Student: A phenylalanine sits beside a leucine on one helix of my target, a TP901-1 family phage major tail protein from Intestinibacter.

The target sequence is: MAETAVKDKVVRGVDLLLYAGEQAIGGQQNTSIKMQADTIDASSKDSGDWYINISGAKQWSADCDGVVYVSDAGYKAAQTAFLNSSEIKAVIKNKTGTISLEGEAYITELDLDAPYEDLVKYSMSLSGAGKLEDKSSASPQV

The starting minibinder is: SEEREIERAVRKARKELKQLKKDLKRARRALRSGGGSKETKRLIKKLQKQLSKMFDRLHDLLVEMVEIRRRASSQ

Modelled complex:
């Protein structure tokens, strides 16, 4: 929001998009991802570059909300995965490719409401089911 | 009133959705501990179908509620 012009170091706002496999989830307004670095016992983890990022039990989660398009293939795929408690391949990336993250996840929550305005919105929560891979650039780390 | 009626229907649908989610979670736990009972599997499929229909129903109700609210604010 109140970001100054710092030479593309920070990508903020609504740039992040969540995909369920190859299907972008339509109507997205906000997508965020959490990686639990601050809840990890540092004594149990070696700091490889970006990898320290993710240890302990199931270290990433994501939240997504937007306007409902129930005929949208991405939304339907997410709803189906929620109903079946099946894993999806979550892809979270921005338009410029400076952030591109991929991992298996469960959709643990899905809800519909009209919370702020007279608009019908969805909200969903994802819980990582394994490691989150960084596909952002040609950076061959692991 | 029309607005109160639809709001009541939305609240009811949201409560039912929440209960179906709880029932499904419970049935899945029972399946894991019960060794794969056919009756439990049938219940899970039924709950999934009911939940799918309830999402569709809730969406339709929310759309109607938004439309009713818009009309009321125009008067």
């Amino acid at each position: 929001m109140a970001e100054t012009a710092v030479k593309d170091k920070v990508v903020r706002g609504v740039d992040l998009l969540l995909y369920a496999g190859e299907q972008a989830i339509g109507g997205q307004q906000n997508t965020s991802i959490k990686m639990q670095a601050d809840t990890i016992d540092a004594s149990s983890k070696d700091s490889g570059d970006w990898y320290i990022n993710i240890s302990g039990a199931k270290q990433w989660s994501a939240d997504c909300d937007g306007v409902v398009y129930v005929s949208d293939a991405g939304y339907k795929a997410a709803q189906t995965a929620f109903l079946n408690s099946s894993e999806i391949k979550a892809v979270i990336k921005n338009k410029t490719g400076t952030i591109s993250l991929e991992g298996e996840a469960y959709i643990t929550e899905l809800d519909l409401d009209a919370p702020y305005e007279d608009l019908v919105k969805y909200s969903m929560s994802l819980s990582g089911a394994g490691k989150l891979e960084d596909k952002s650039s040609a950076s061959p780390q692991v | 009133s029309e607005e109160r009626e639809i709001e009541r229907a939305v609240r009811k649908a949201r409560k039912e959705l929440k209960q179906l989610k709880k029932d499904l979670k419970r049935a899945r736990r029972a399946l894991r501990s019960g060794g794969g009972s056919k009756e439990t599997k049938r219940l899970i499929k039924k709950l999934q179908k009911q939940l799918s229909k309830m999402f569709d129903r809730l969406h339709d109700l929310l759309v109607e509620m938004v439309e009713i609210r818009r009309r009321a604010s125009s008067q």

How do they meet?

Tutor: That phenylalanine is target F82. The binder's second helix lays F55, L58 and L62 across a hydrophobic patch including target F82, L83, L110 and L112. From its first helix, R14 and K21 pair with target acids E109, D111 and D113. All structures and binding outcomes here are computed predictions, not measurements. Each step is compared with the reference, the best design so far.

Student: Is the binder worse after Q48->P + L51->I + S52->G + V66->R?

Tutor: Yes, it is predicted to bind far worse. Binder position 48 loses its hydrogen bond to the target L83 backbone, and R66 contacts target L119 instead of D118. Proline and glycine so close together probably destabilize the second helix, though neither is tested alone.

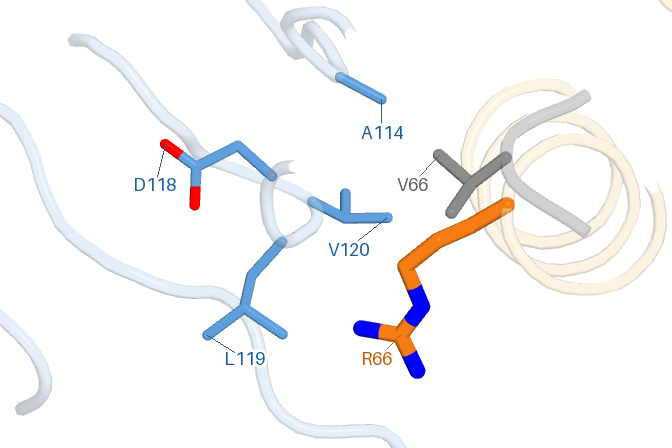
V66->R near target A114, D118, L119 and V120, with the old side chain gray, the new one orange and target residues blue. In every panel, a dashed line is a polar contact in that particular model; a bond that most other predictions lack is treated as absent in the text.

Student: Is K46->R + Q48->R + H59->L deleterious to binding?

Tutor: No, it is predicted to be advantageous, and becomes the reference. L59 keeps target V68 but leaves V70; leucine plausibly suits this nonpolar spot better than histidine. R48 rests against target L83 without the former hydrogen bond, and R46 makes no lasting contact. Binder D56 also gains a salt bridge to target K76, so the credit cannot be assigned.

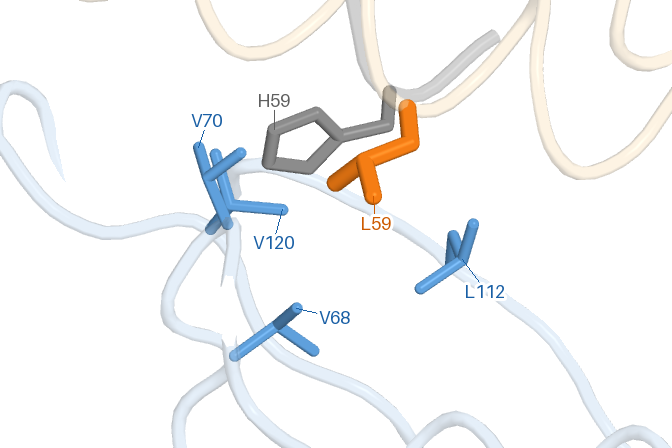
H59->L with target V68, V70, L112 and V120.

Student: What is the effect of R48->Y + F55->K + L62->F?

Tutor: Negative, and strongly so in the prediction. The binder can no longer be placed reliably. F55 had lain against target Q79, F82, L83, L110 and L112, and putting a charge in that greasy patch is a likely cost.

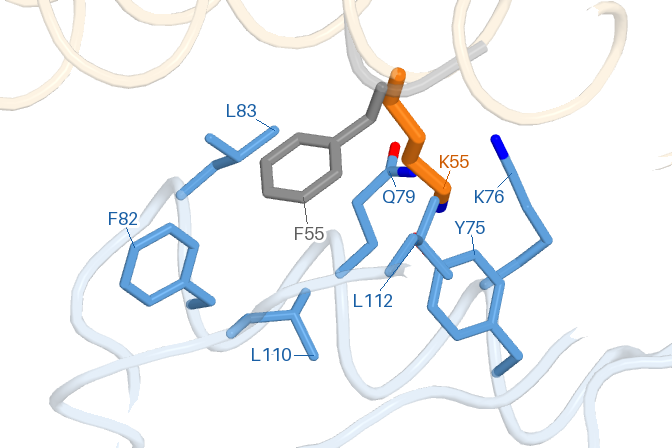
F55->K laid onto the reference pose, with target Q79, F82, L83, L110 and L112.

Student: Would you keep or drop R14->K + L51->A + S52->D + V66->I?

Tutor: Keep it as the new reference; predicted binding improves. Where serine only grazed the target, D52 forms a salt bridge with target K76 and hydrogen bonds with Q79. I66 gains target A114 and L119, keeping D118 but leaving E117. K14 retains the salt bridge to target D113, and A51 still touches L83. The added pairing and packing may both contribute.

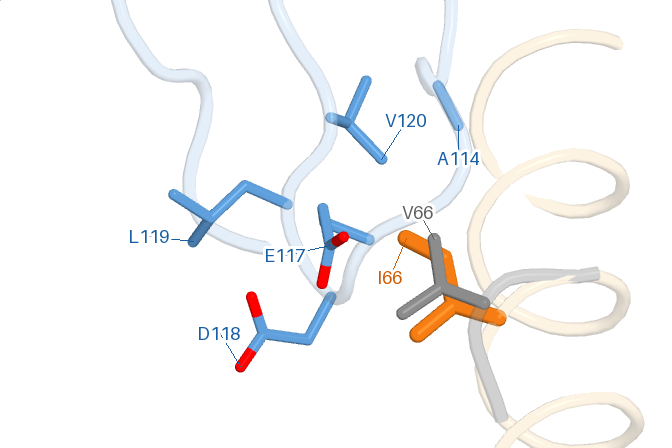
V66->I with target A114, E117, D118, L119 and V120.

Student: Does K12->R + D60->M + R70->Q help or hurt?

Tutor: Neither, by the prediction, so the reference stays. Binder positions 12 and 60 have no lasting target contact before or after. Binder Q70 gains a hydrogen bond to the target E117 backbone, without evident benefit.

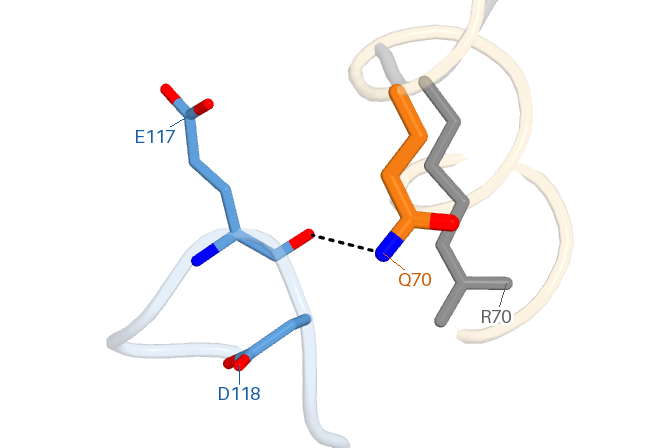
R70->Q with target E117 and D118.

Student: Is the binder worse after R48->I + D52->S + R69->P?

Tutor: No, it is expected to bind about the same. I48 keeps target L83 but loses N84. S52 hydrogen bonds to target Q79 but gives up the K76 salt bridge, so that bridge seems dispensable here. Binder position 69 had only brushed the target.

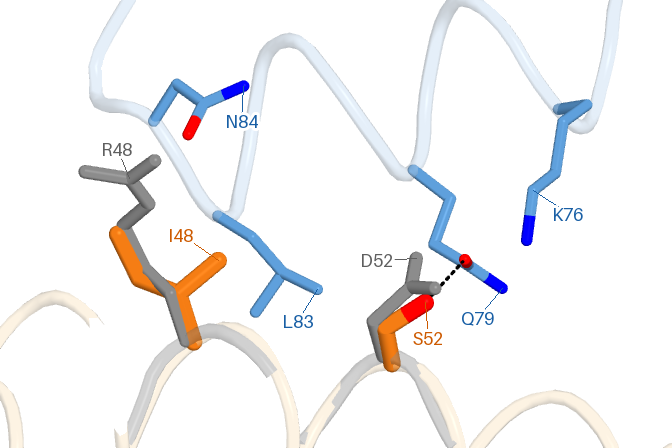
D52->S and R48->I with target K76, Q79, L83 and N84.

Student: Is R28->L + E39->R + D60->S deleterious?

Tutor: No, it is predicted to be neutral. L28 loses arginine's hydrogen bonds to target L83 and S85, but binder R48 now bonds to the target L83 and N84 backbone, perhaps compensating. Binder positions 39 and 60 stay out of the interface.

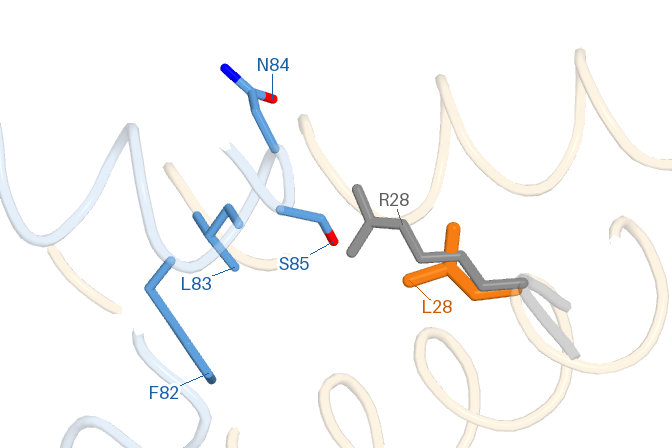
R28->L with target F82, L83, N84 and S85.

Student: What is the effect of K14->H + F55->Y + V63->F?

Tutor: Sharply negative in the prediction, with no dependable binding arrangement. Histidine is usually uncharged, so it probably cannot replace K14's salt bridge to target D113. F63 adds bulk where valine only skimmed target V70 and V120, and Y55 brings a hydroxyl to the hydrophobic patch. This step cannot separate their effects.

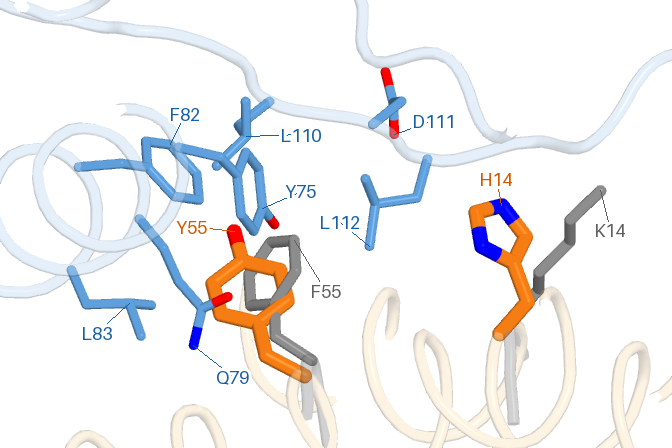
F55->Y and K14->H laid onto the reference pose, with target F82, L83, L110, D111 and L112.

Student: Keep or drop R28->V + F55->Y + L62->A + I66->L?

Tutor: Drop it; predicted binding suffers badly. Y55 preserves phenylalanine's contacts and adds a hydrogen bond to the target L110 backbone. A62, however, no longer reaches target L112 or D113, which makes lost packing there a plausible cause. V28 also disengages, and L66 trades target A114 for P115.

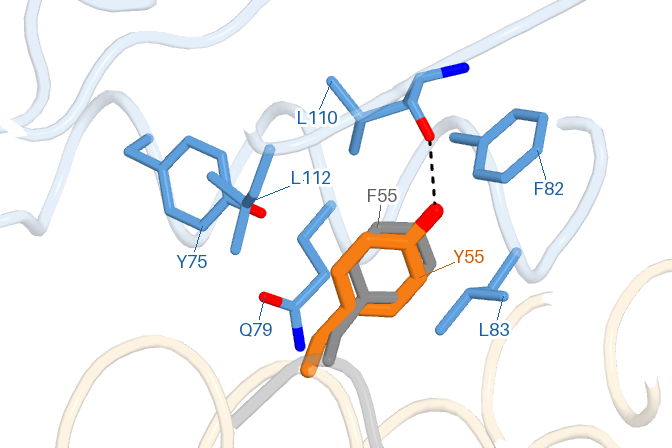
F55->Y with target Q79, F82, L83, L110 and L112.

Student: Does R28->F + D52->V + F55->G + M65->F help or hurt?

Tutor: It hurts greatly in the prediction, and the binder finds no convincing placement. G55 removes the ring that covered target F82, L83 and L112, and glycine favors helices poorly. F28 and V52 also lack the polar groups that bonded to target S85 and Q79, respectively.

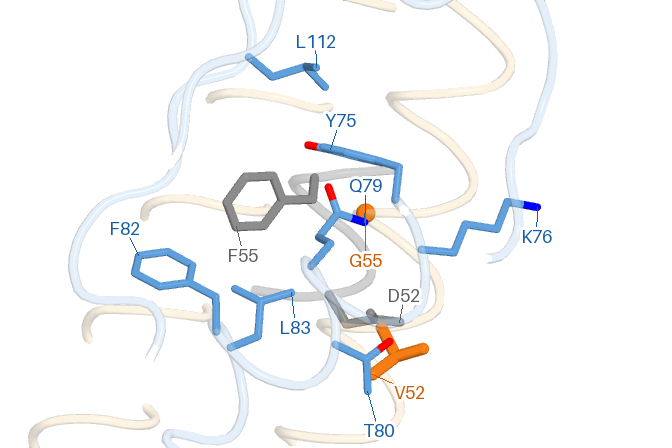
F55->G and D52->V with target K76, Q79, F82, L83 and L112.

Student: Is the binder worse after R48->H + M65->F + R69->H?

Tutor: No, modelled binding is about the same. H48 keeps the contact with target L83 and the hydrogen bond to N84. F65 settles against target A114 and E117, and H69 against E117, but extra contact along this loop brings no apparent gain.

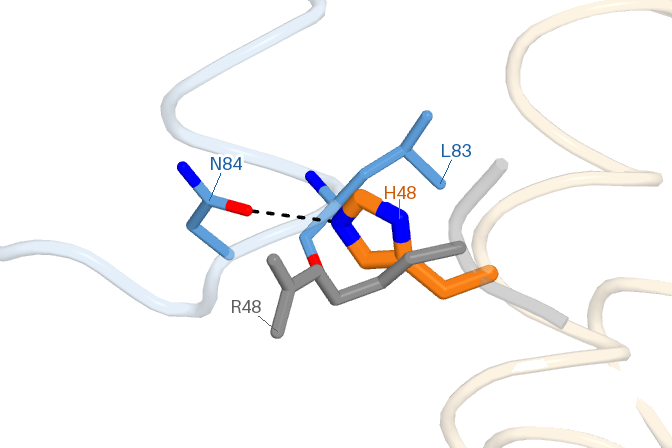
R48->H with target L83 and N84.

Student: Is F55->M + L59->I + L62->M deleterious?

Tutor: Yes, the predicted loss is large. M55 no longer touches target F82, I59 exchanges target V120 for Y75 and L112, and M62 keeps leucine's partners. Those modest shifts don't fully explain the result. Flexible methionines may fill the patch less snugly, suggesting that shape matters as well as hydrophobicity.

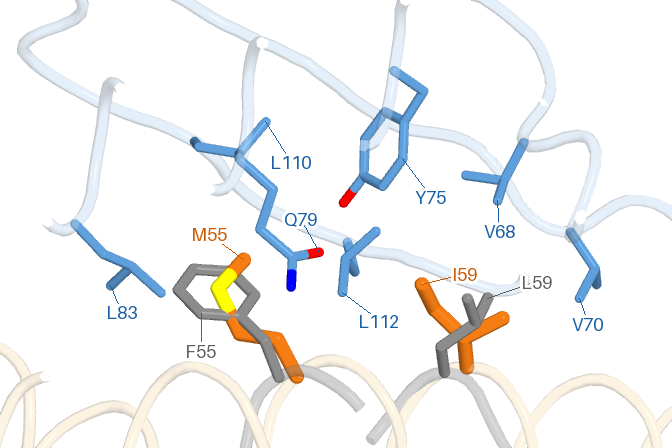
F55->M and L59->I with target V68, Y75, L83, L110 and L112.

Student: What is the effect of R28->L + F55->W + I66->L + R69->L?

Tutor: Heavily negative, as predicted, with no trustworthy complex to inspect. R28->L appeared in a neutral step, so suspicion falls elsewhere. Tryptophan may be too large for the space among target F82, L83 and L112, although the other mutations could contribute.

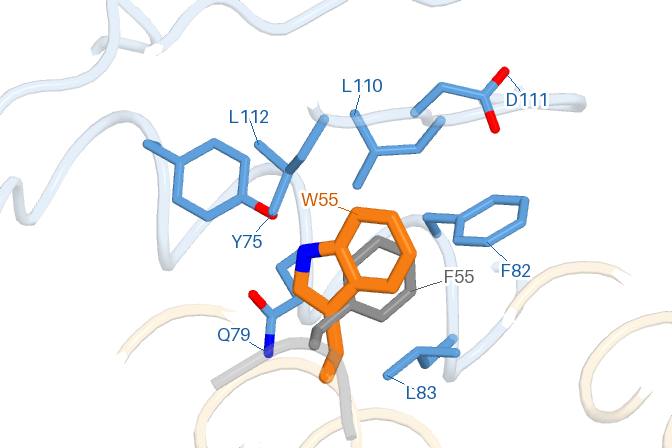
F55->W laid onto the reference pose, with target F82, L83, L110 and L112.

Student: Keep or drop K21->H + R28->L + D52->I + F55->L?

Tutor: Drop it; expected binding falls steeply, and the binder's position is uncertain. K21 had paired with target E109 and D111, bonded to the L110 backbone and touched F82, which shorter histidine is unlikely to match. L55 also removes the central ring, and I52's side chain cannot hydrogen bond to target Q79.

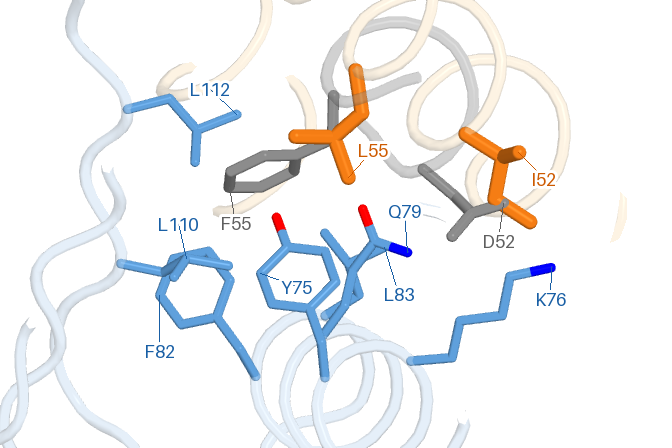
F55->L and D52->I with target K76, Q79, F82, L83 and L112.

Student: Does K14->F + R48->N + L62->S help or hurt?

Tutor: It is predicted to hurt badly, leaving no credible docking. F14 cannot form the salt bridge to target D113, and small, polar S62 probably leaves target L112, A114 and V120 poorly covered. Binder position 48 has tolerated other residues, so it is the weaker suspect.

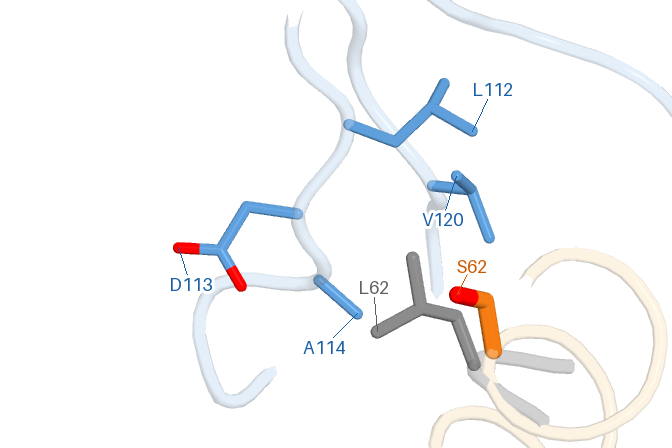
L62->S laid onto the reference pose, with target L112, D113, A114 and V120.

Student: Is the binder worse after R28->L + F55->Y + I66->V?

Tutor: No, predicted binding is about the same. Y55 loses target L112 but keeps F82 and L83 and bonds to the L110 backbone. V66 retains only target D118, and L28 just brushes S85. Tyrosine can therefore be tolerated, suggesting that its companion mutations drove the earlier losses.

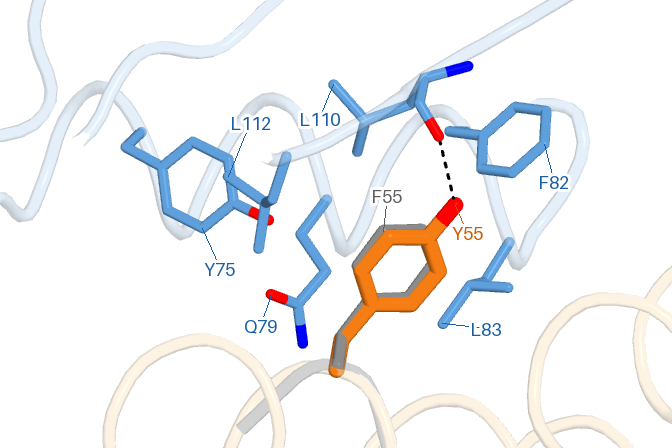
F55->Y with target Q79, F82, L83, L110 and L112.

Student: Which design comes out best overall?

Tutor: The reference from the fourth step, with a confidently modelled interface and better predicted binding than the start. It carries K46->R + Q48->R + H59->L and R14->K + L51->A + S52->D + V66->I.

Its sequence is: SEEREIERAVRKAKKELKQLKKDLKRARRALRSGGGSKETKRLIKRLRKQADKMFDRLLDLLVEMIEIRRRASSQ

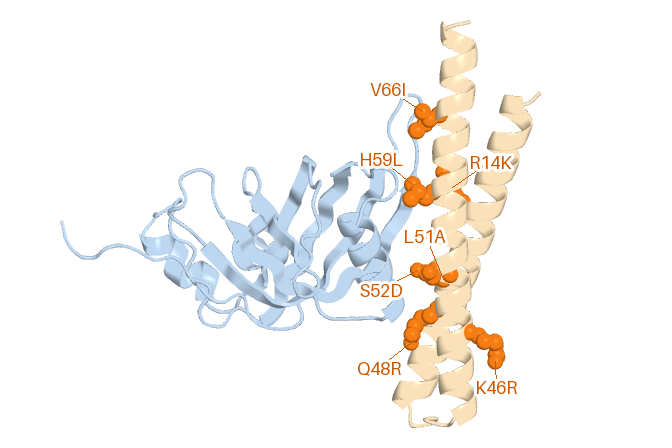
The final complex, with the target pale blue, the binder pale orange and side chains that differ from the start as orange spheres.

Student: What does this target want from a binder?

Tutor: The predictions favor phenylalanine, or possibly tyrosine, at binder position 55, against target F82, L83 and L110. They favor leucines at binder 58, 59 and 62, covering target L112, V68 and V120, and positive side chains at binder 14 and 21, facing target E109, D111 and D113. Aspartates at binder 52 and 56 complement target K76 and Q79, though serine can serve at 52. Binder positions 28, 48 and 66 are more forgiving.

The predictions argue against nonaromatic or oversized residues at binder 55, replacing L62, removing the positive charges at 14 and 21, and putting proline or glycine in the middle of the second helix. These remain inferences, because every mutation came with others.